# Reading a Nanobody Interface, One Substitution at a Time

The target is thiosulfate sulfurtransferase like domain containing 1, from Leporidae, a member of a family of sulfur-transfer proteins. The binder is a nanobody, a single antibody domain that reaches its target mainly through three loops, CDR1, CDR2 and CDR3. Residue numbers simply count along each chain as shown, so they do not follow an antibody numbering scheme.

Target sequence: MAGGARAPSSAPTVSLPELRSLLAAGRARLFDVRSREEAAAGTIPGALNIPVSELESALQMEPAAFQARYSAQKPTLEEENLVFFCQMGRRGSQAAQLARKLGYTGARNYAGAYREWLEQQG

Starting nanobody: EVQLQASGGGLVQAGGSLRLSCAASGSDSEDYNMAWYRQSPGKERELVAKSTYASSEYADSVKGRFTISNDAAKNTVDLQMNSLKPEDTAVYYCNAEVVVFRGGRLYEYDVWGQGTQVTVSS

Structure prediction before any mutation:
Amino acid sequence: MAGGARAPSSAPTVSLPELRSLLAAGRARLFDVRSREEAAAGTIPGALNIPVSELESALQMEPAAFQARYSAQKPTLEEENLVFFCQMGRRGSQAAQLARKLGYTGARNYAGAYREWLEQQG
Amino acid sequence: EVQLQASGGGLVQAGGSLRLSCAASGSDSEDYNMAWYRQSPGKERELVAKSTYASSEYADSVKGRFTISNDAAKNTVDLQMNSLKPEDTAVYYCNAEVVVFRGGRLYEYDVWGQGTQVTVSS
């Protein structure tokens, strides 16, 4: 029997133009996976900050516990546009891979990340 | 602090292939992009390939022959070198462009691995 399909080693990405379109249409949930200190110094408007170090626990919480901790509804497995980002793309890729392993097949990495966001918005 | 370990060099005949690998260790909380540089005798160190989570960039002299790939979960970057030519002979260096958030500010710096010799005989 031939071997199985090769699993991807990196998460799918979303570009800045697509991200802007999704956000304008209210069709994406955006997660800043940088540290709390980084996010407190500035983030993408509307992003929920969940440091990558605690993301696995956060996505495995009961929905009520998630709401209590993050003041936001826990994403459902069916959501299509769960977008993770960090400063330069590495932690965002880790976050999206983790979310996909947990069943969030709509998870993607905004690989341009906060550095690109700042450069393009000025 | 980020530390880099490169491996995979050696001697190969023209037209052959080699794969270089670089592993990063020492910090999981920082963002960094990884790259390969090379230096021939009497010349300055030059970029060969750089991988971000958004794109890959290559020196013109290696396009179509070399492929860079990264794995954020394993903290590695590999350089697949095909169709090698004698002019590819050099010491190859792994590099990480590291971003650190400290005191409310971002700082960037380079970390370098030890070089690995690649020799392509005609």
């Amino acid at each position: 029997m031939a071997g199985g399909a090769r699993a991807p080693s990196s998460a799918p990405t979303v570009s800045l133009p697509e991200l802007r379109s999704l956000l304008a249409a209210g069709r994406a949930r955006l997660f800043d996976v940088r540290s709390r200190e980084e996010a407190a110094a500035g983030t993408i408007p509307g992003a929920l900050n969940i440091p990558v170090s605690e993301l696995e626990s956060a996505l495995q919480m009961e929905p009520a516990a998630f709401q209590a901790r993050y003041s936001a509804q826990k994403p459902t497995l069916e959501e299509e546009n769960l977008v993770f980002f960090c400063q330069m793309g590495r932690r965002g890729s880790q976050a999206a891979q983790l979310a996909r392993k947990l069943g969030y097949t709509g998870a993607r990495n905004y690989a341009g990340a906060y550095r690109e966001w700042l450069e393009q918005q000025g | 602090e980020v530390q880099l370990q490169a491996s995979g060099g050696g001697l190969v005949q023209a037209g052959g292939s080699l794969r270089l690998s670089c592993a990063a260790s020492g910090s999981d909380s920082e963002d960094y992009n990884m790259a390969w540089y090379r230096q021939s005798p009497g010349k300055e160190r030059e970029l060969v390939a750089k991988s971000t989570y958004a794109s890959s960039e290559y020196a013109d002299s290696v396009k179509g022959r070399f492929t860079i790939s990264n794995d954020a979960a394993k903290n590695t970057v590999d350089l697949q070198m095909n169709s090698l030519k004698p002019e590819d002979t050099a010491v190859y260096y792994c590099n990480a462009e590291v971003v650190v958030f400290r005191g409310g500010r971002l700082y960037e710096y380079d970390v370098w691995g030890q070089g690995t010799q690649v020799t392509v005989s005609s």

Every structure described here is modelled, and each effect on binding is a computed judgment of the interface rather than a measurement; whether any of these designs binds in reality is unknown.

In the starting model, CDR1 lies along a target stretch running from C86 to R91. The binder's D31 is central: its side chain forms a salt bridge with the target's R91 and hydrogen bonds to the backbone of Q87, M88 and R91. Beside it, Y32 stacks against R90 and N33 touches M88. In CDR2, Y53 rests on G89, R90 and S93. CDR3 covers the other side, with V99 on M88, F101 against E37, E38 and A41, L106 on Q87, and E108 in a salt bridge with R115. Each round below changes the parent, the best design so far, and compares the result with it.

## Round 1: Y32R/F101Y

The first substitutions fall in two loops: Y32R in CDR1 and F101Y in CDR3. The call is a prediction of worse binding, so the starting design remains the parent. Y32 packs on the target's R90; R32 still does, but now sets one positive charge near another. Y101 keeps its contact with E37 and E38 and loses the one with A41. Repulsion at R90 is a likely contributor, though the pair cannot be separated.

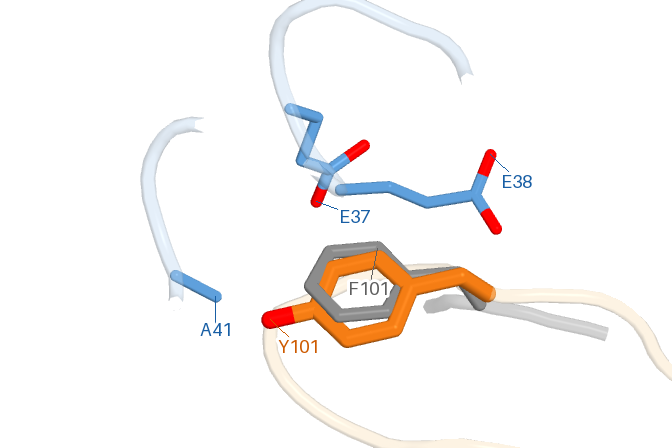
F101Y beside target residues E37, E38 and A41, with the old side chain in gray, the new one in orange and the target in blue. Here and below, any dashes link polar atoms that lie close in one sampled model; the text goes by what most predictions agree on, which may be fewer bonds.

## Round 2: Y32W/E108Y

This round joins Y32W in CDR1 with E108Y in CDR3. Scored against the target, the variant shows a predicted gain in affinity and becomes the new parent. W32 still packs on the target's R90, while Y108 gives up the salt bridge that E108 makes with R115 and sits only lightly against M88 and R115. A broad aromatic ring suits a positively charged arginine, which may favor W32, but the gain belongs to the pair.

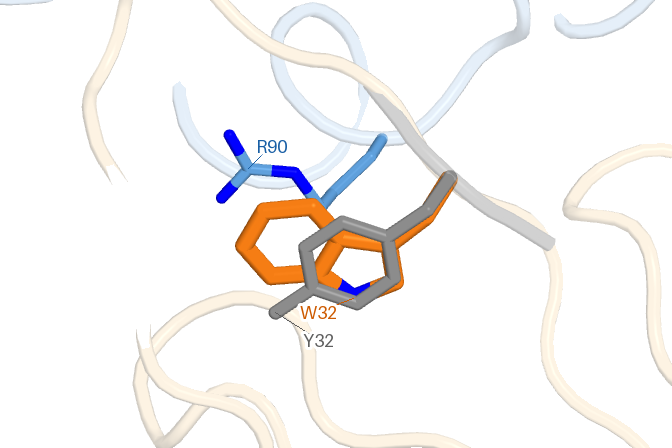
Y32W beside target residue R90.

## Round 3: V99A

V99A trims a CDR3 side chain facing the target's Q87 and M88. After it, the binder is predicted to hold the target more tightly than the parent does, and the substitution is carried forward. A99 keeps its contact with M88 but loses the one with Q87. Nearby, Y108 now hydrogen bonds to Q87 and packs on M88, and D31 also packs on Q87. The smaller side chain perhaps leaves room for these neighbors to settle closer.

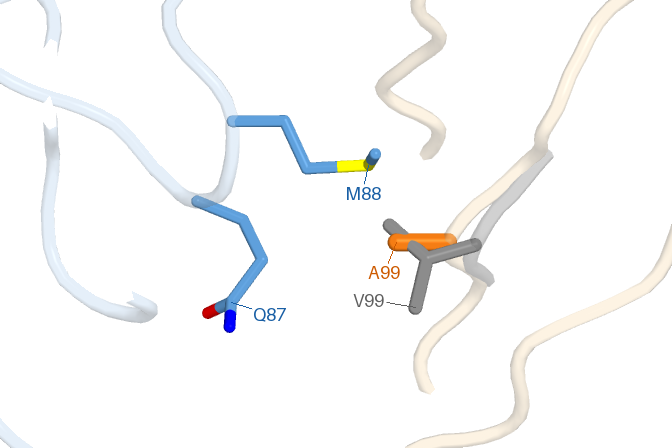
V99A beside target residues Q87 and M88.

## Round 4: E30D

E30D shortens an acidic side chain in CDR1. As for the deal with this variant, it is predicted to bind the target about as well as the parent, which stays in place. Residue 30 meets the target's R90 through its own backbone, and that hydrogen bond survives. S29 gains a backbone hydrogen bond to R91, while D31 loses its salt bridge with R90 and a hydrogen bond to the backbone of R91. Since residue 30 binds through its backbone, its side chain may matter little.

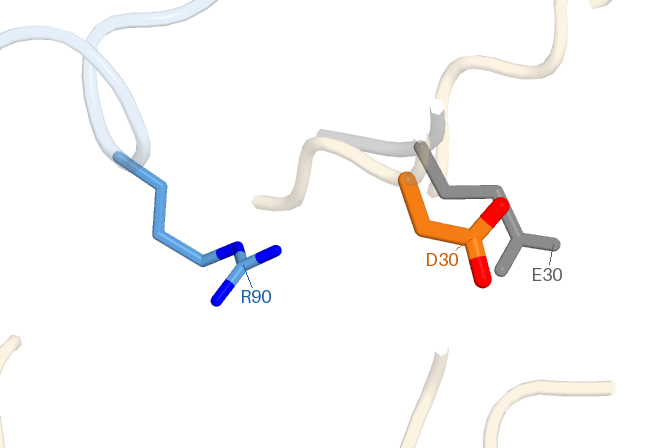
E30D beside target residue R90.

## Round 5: S29D/Y108W

Here S29D in CDR1 accompanies Y108W in CDR3. With both, the binder is predicted to grip the target worse, and the parent is kept. D29 stays at the margin of E38 and R91, just as S29 does. W108 still packs on the target's M88 and R115 but no longer hydrogen bonds to Q87. Losing that polar contact is a plausible reason for the decline, though this round alone cannot assign it.

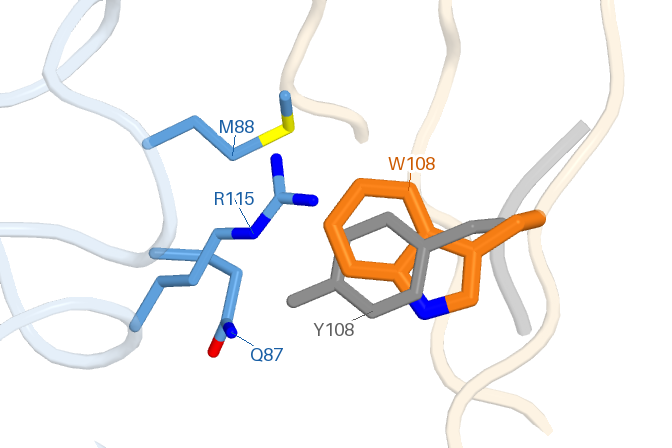
Y108W beside target residues Q87, M88 and R115.

## Round 6: S29D

S29D now appears alone. The call is no predicted difference, and the parent is unchanged. Both S29 and D29 only graze the target's E38 and R91, so there is little contact to gain or lose. Because S29D by itself is neutral, the decline in the previous round points toward Y108W.

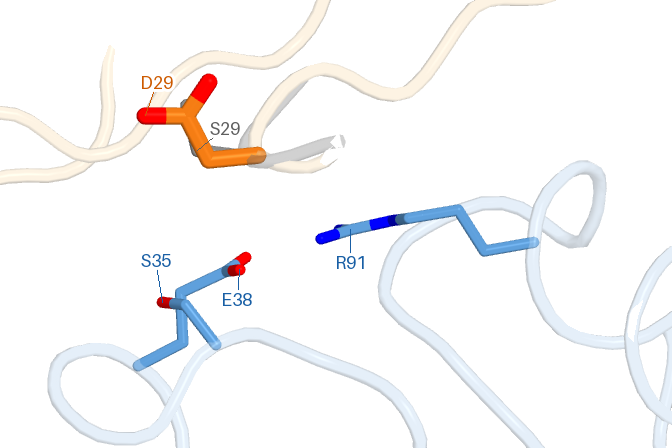
S29D beside target residues S35, E38 and R91.

## Round 7: D31I/F101L

D31I replaces the central acid of CDR1, and F101L changes the aromatic residue of CDR3. Scored against the target, the variant shows a large predicted loss in affinity, and the parent stays. In the parent, D31 has salt bridges with the target's R90 and R91 and hydrogen bonds to the backbone of Q87, M88, R90 and R91; F101 packs on E37, E38 and A41. The model cannot place the variant reliably, so its new contacts are unreadable. Isoleucine has neither charge nor polar groups in its side chain to replace what D31 supplies, which probably accounts for much of the damage, but F101L may share in it.

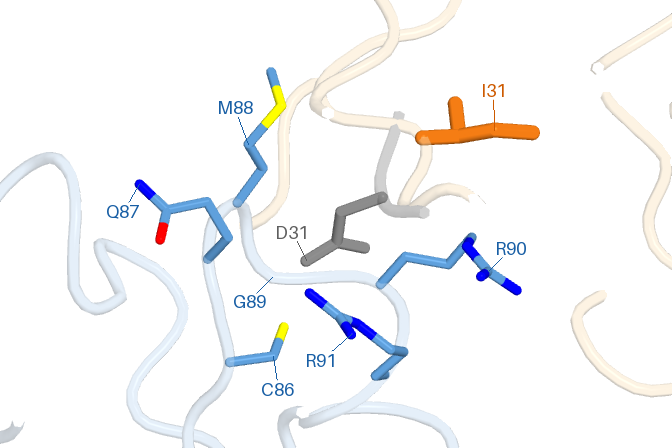
D31I, laid onto the earlier design's pose, beside target residues C86, Q87, M88, G89, R90 and R91.

## Round 8: E30L

E30L swaps a charged CDR1 side chain for a greasy one. After it, the binder is expected to hold on about as tightly as the parent does, so nothing is carried forward. The backbone hydrogen bond from residue 30 to the target's R90 persists, and S29 gains one to R91, while D31 loses its salt bridge with R90. As with E30D, the side chain at 30 seems to have little influence of its own.

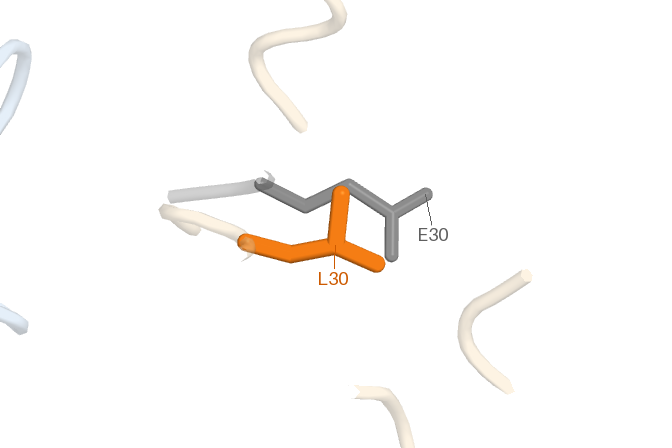
E30L, with no target residue close enough to be drawn.

## Round 9: V98T/Y108R

Two CDR3 substitutions come together, V98T and Y108R. This variant is predicted to bind the target far worse, and the parent is retained. Residue 98 lies at the edge of M88 before and after. At 108 the change is greater: the tyrosine's hydrogen bond to Q87 and its packing on M88 and R115 disappear, and R108 sits near the target's R115 with the same charge. That repulsion is the likelier cause, although V98T is not tested separately.

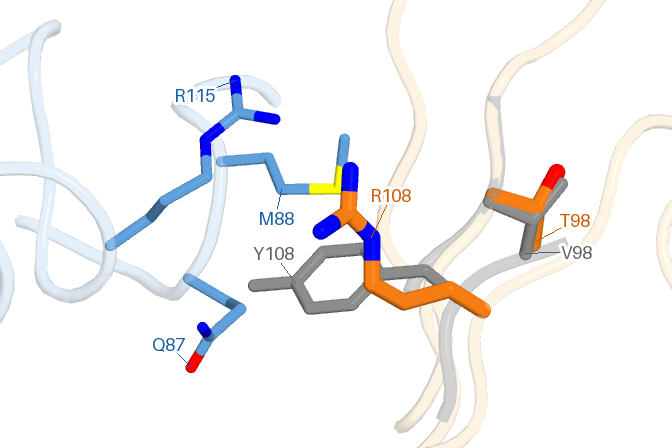
V98T and Y108R beside target residues Q87, M88 and R115.

## Round 10: S29E

S29E puts a longer acid at the CDR1 position already tried as aspartate. With it, the binder is predicted to grip the target about the same, and the parent stands. E29 gains a hydrogen bond to the target's S53 and a backbone hydrogen bond to R91, but it also comes near E38, another negative charge, and D31 loses its salt bridge with R90. These gains and losses may roughly cancel.

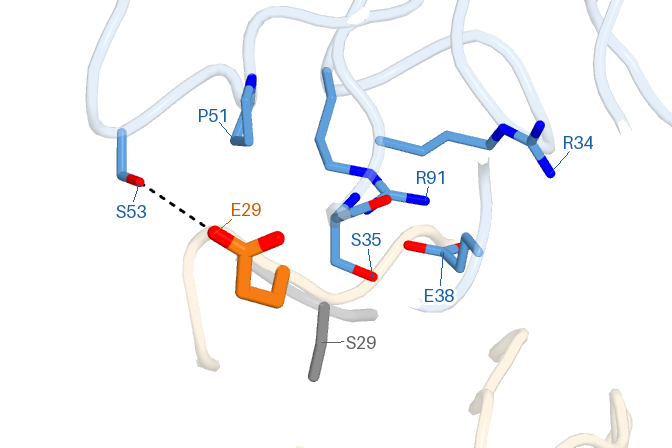
S29E beside target residues R34, S35, E38, P51, S53 and R91.

## Round 11: S29D/F101L/Y108I

Three substitutions combine: S29D in CDR1, with F101L and Y108I in CDR3. The call is worse predicted binding, and the parent remains. D29 keeps its marginal place. L101 holds E37 and E38 but loses A41, and I108 drops the hydrogen bond to Q87 and the packing on M88, leaving only a faint touch on R115. S29D is neutral alone, so the loss probably comes from the CDR3 changes, where a nonpolar side chain at 108 cannot replace tyrosine's hydrogen bond.

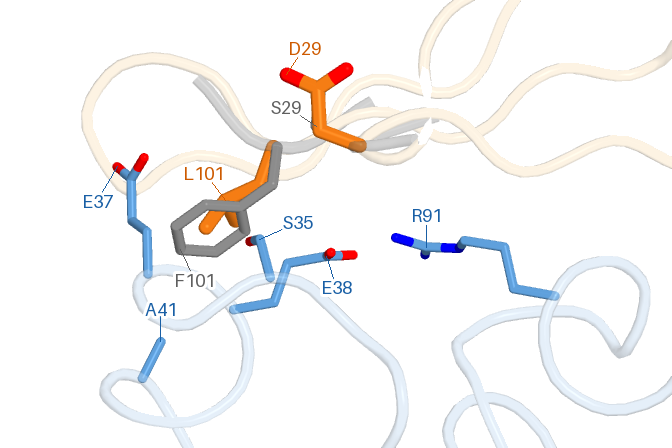
S29D and F101L beside target residues S35, E37, E38, A41 and R91.

## Round 12: E30R/F101K

E30R reverses a charge in CDR1, and F101K replaces the CDR3 aromatic with a lysine. Scored against the target, the variant shows a large predicted loss in affinity; the parent is kept. R30 preserves the backbone hydrogen bond to R90, though D31 again loses its salt bridge there. K101 makes only slight contact with E37, E38 and A41, where F101 packs firmly. Lysine's opposite charge to the two glutamates evidently does not make up for the lost packing, but the share due to E30R is unknown.

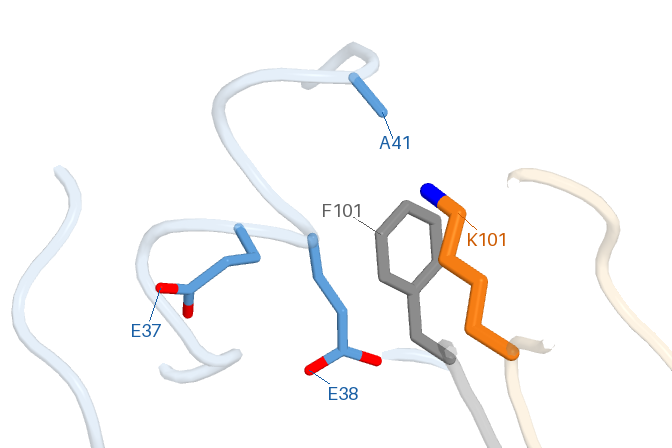
F101K beside target residues E37, E38 and A41.

## Round 13: S29T/Y53I/E97A

This round spans all three loops with S29T, Y53I and E97A. After these substitutions, the binder is predicted to hold the target much more loosely than the parent does, and the parent stays. T29 remains marginal. I53 keeps G89 and R90 but exchanges S93 for A111. A97 loses the salt bridge that E97 makes with the target's R115 and most of its contact with M88, and Y108 loses its hold on Q87 and M88. The missing charge pair is a reasonable suspect, though the three changes are not separated.

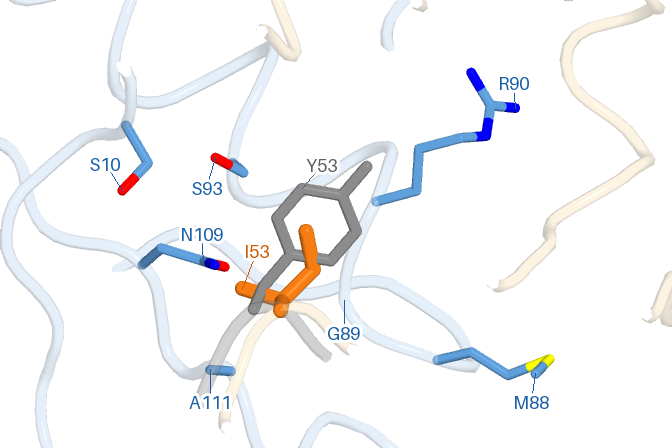
Y53I beside target residues S10, M88, G89, R90, S93, N109 and A111.

## Round 14: Y53W

Y53W exchanges one CDR2 aromatic for another. This variant is predicted to bind the target about the same, so the parent is unchanged. W53 packs on G89, R90 and S93, exactly the residues that Y53 covers. Either aromatic ring appears to serve here.

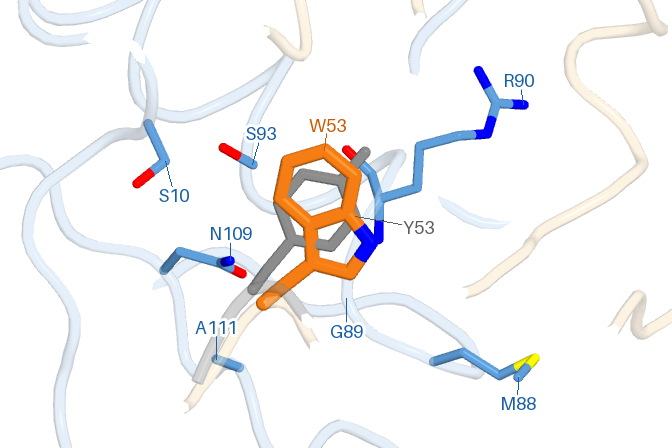
Y53W beside target residues S10, M88, G89, R90, S93, N109 and A111.

## Round 15: S29D/N33V/V100S

S29D and N33V in CDR1 join V100S in CDR3. With all three, the binder is predicted to grip the target better, and this variant becomes the parent. D29 still only grazes the target, now reaching S35 as well as E38 and R91. V33 packs on M88 as N33 does, and residue 100 has no steady target contact in either form. A nonpolar valine suits the methionine, but the contacts do not clearly explain the gain, and N33V and V100S are never tested apart.

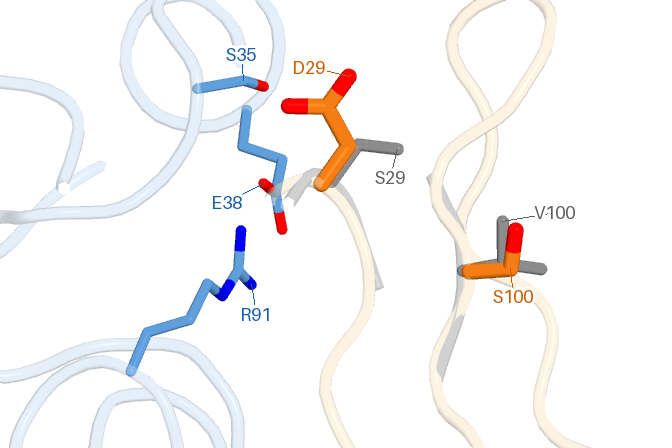
S29D and V100S beside target residues S35, E38 and R91.

## The final design

The last parent is the best design overall, and it is predicted to bind far better than the starting nanobody. It carries S29D, Y32W, N33V, V99A, V100S and E108Y.

Final nanobody: EVQLQASGGGLVQAGGSLRLSCAASGSDDEDWVMAWYRQSPGKERELVAKSTYASSEYADSVKGRFTISNDAAKNTVDLQMNSLKPEDTAVYYCNAEVASFRGGRLYYYDVWGQGTQVTVSS

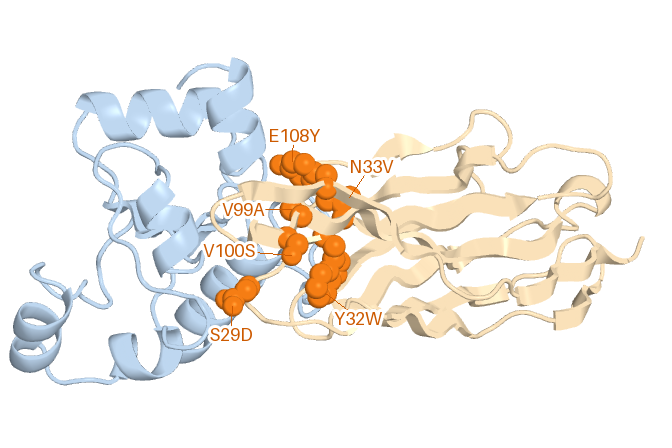
The whole final complex, with the target in pale blue, the binder in pale orange and the side chains that differ from the start as orange spheres.

## What this target wants from a binder

The predictions favor an acid at 31, where D31 meets the target's R90 and R91 and the backbone around M88. The one attempt to replace it, made alongside F101L, is among the large losses. Position 32 favors an aromatic residue over R90; tryptophan appears in a better pair and arginine in a worse one. Aromatics also suit position 53, where tyrosine and tryptophan are interchangeable.

In CDR3, a small alanine at 99 is the clearest single gain. Tyrosine at 108 combines packing on M88 and R115 with a hydrogen bond to Q87; tryptophan, isoleucine and arginine all appear in poorer variants, and arginine also faces R115's like charge. Phenylalanine at 101 is worth keeping against E37, E38 and A41, since every variant that changes it falls, though never with that change alone. E97 is best left to pair with R115, with similar doubt.

Positions 29 and 30 are forgiving: acids at 29, and aspartate or leucine at 30, leave the prediction about level. Valine at 33 and serine at 100 come with a gain whose source is unresolved. Above all, the predictions advise against placing positive charge near R90 or R115, and against giving up the acid at 31.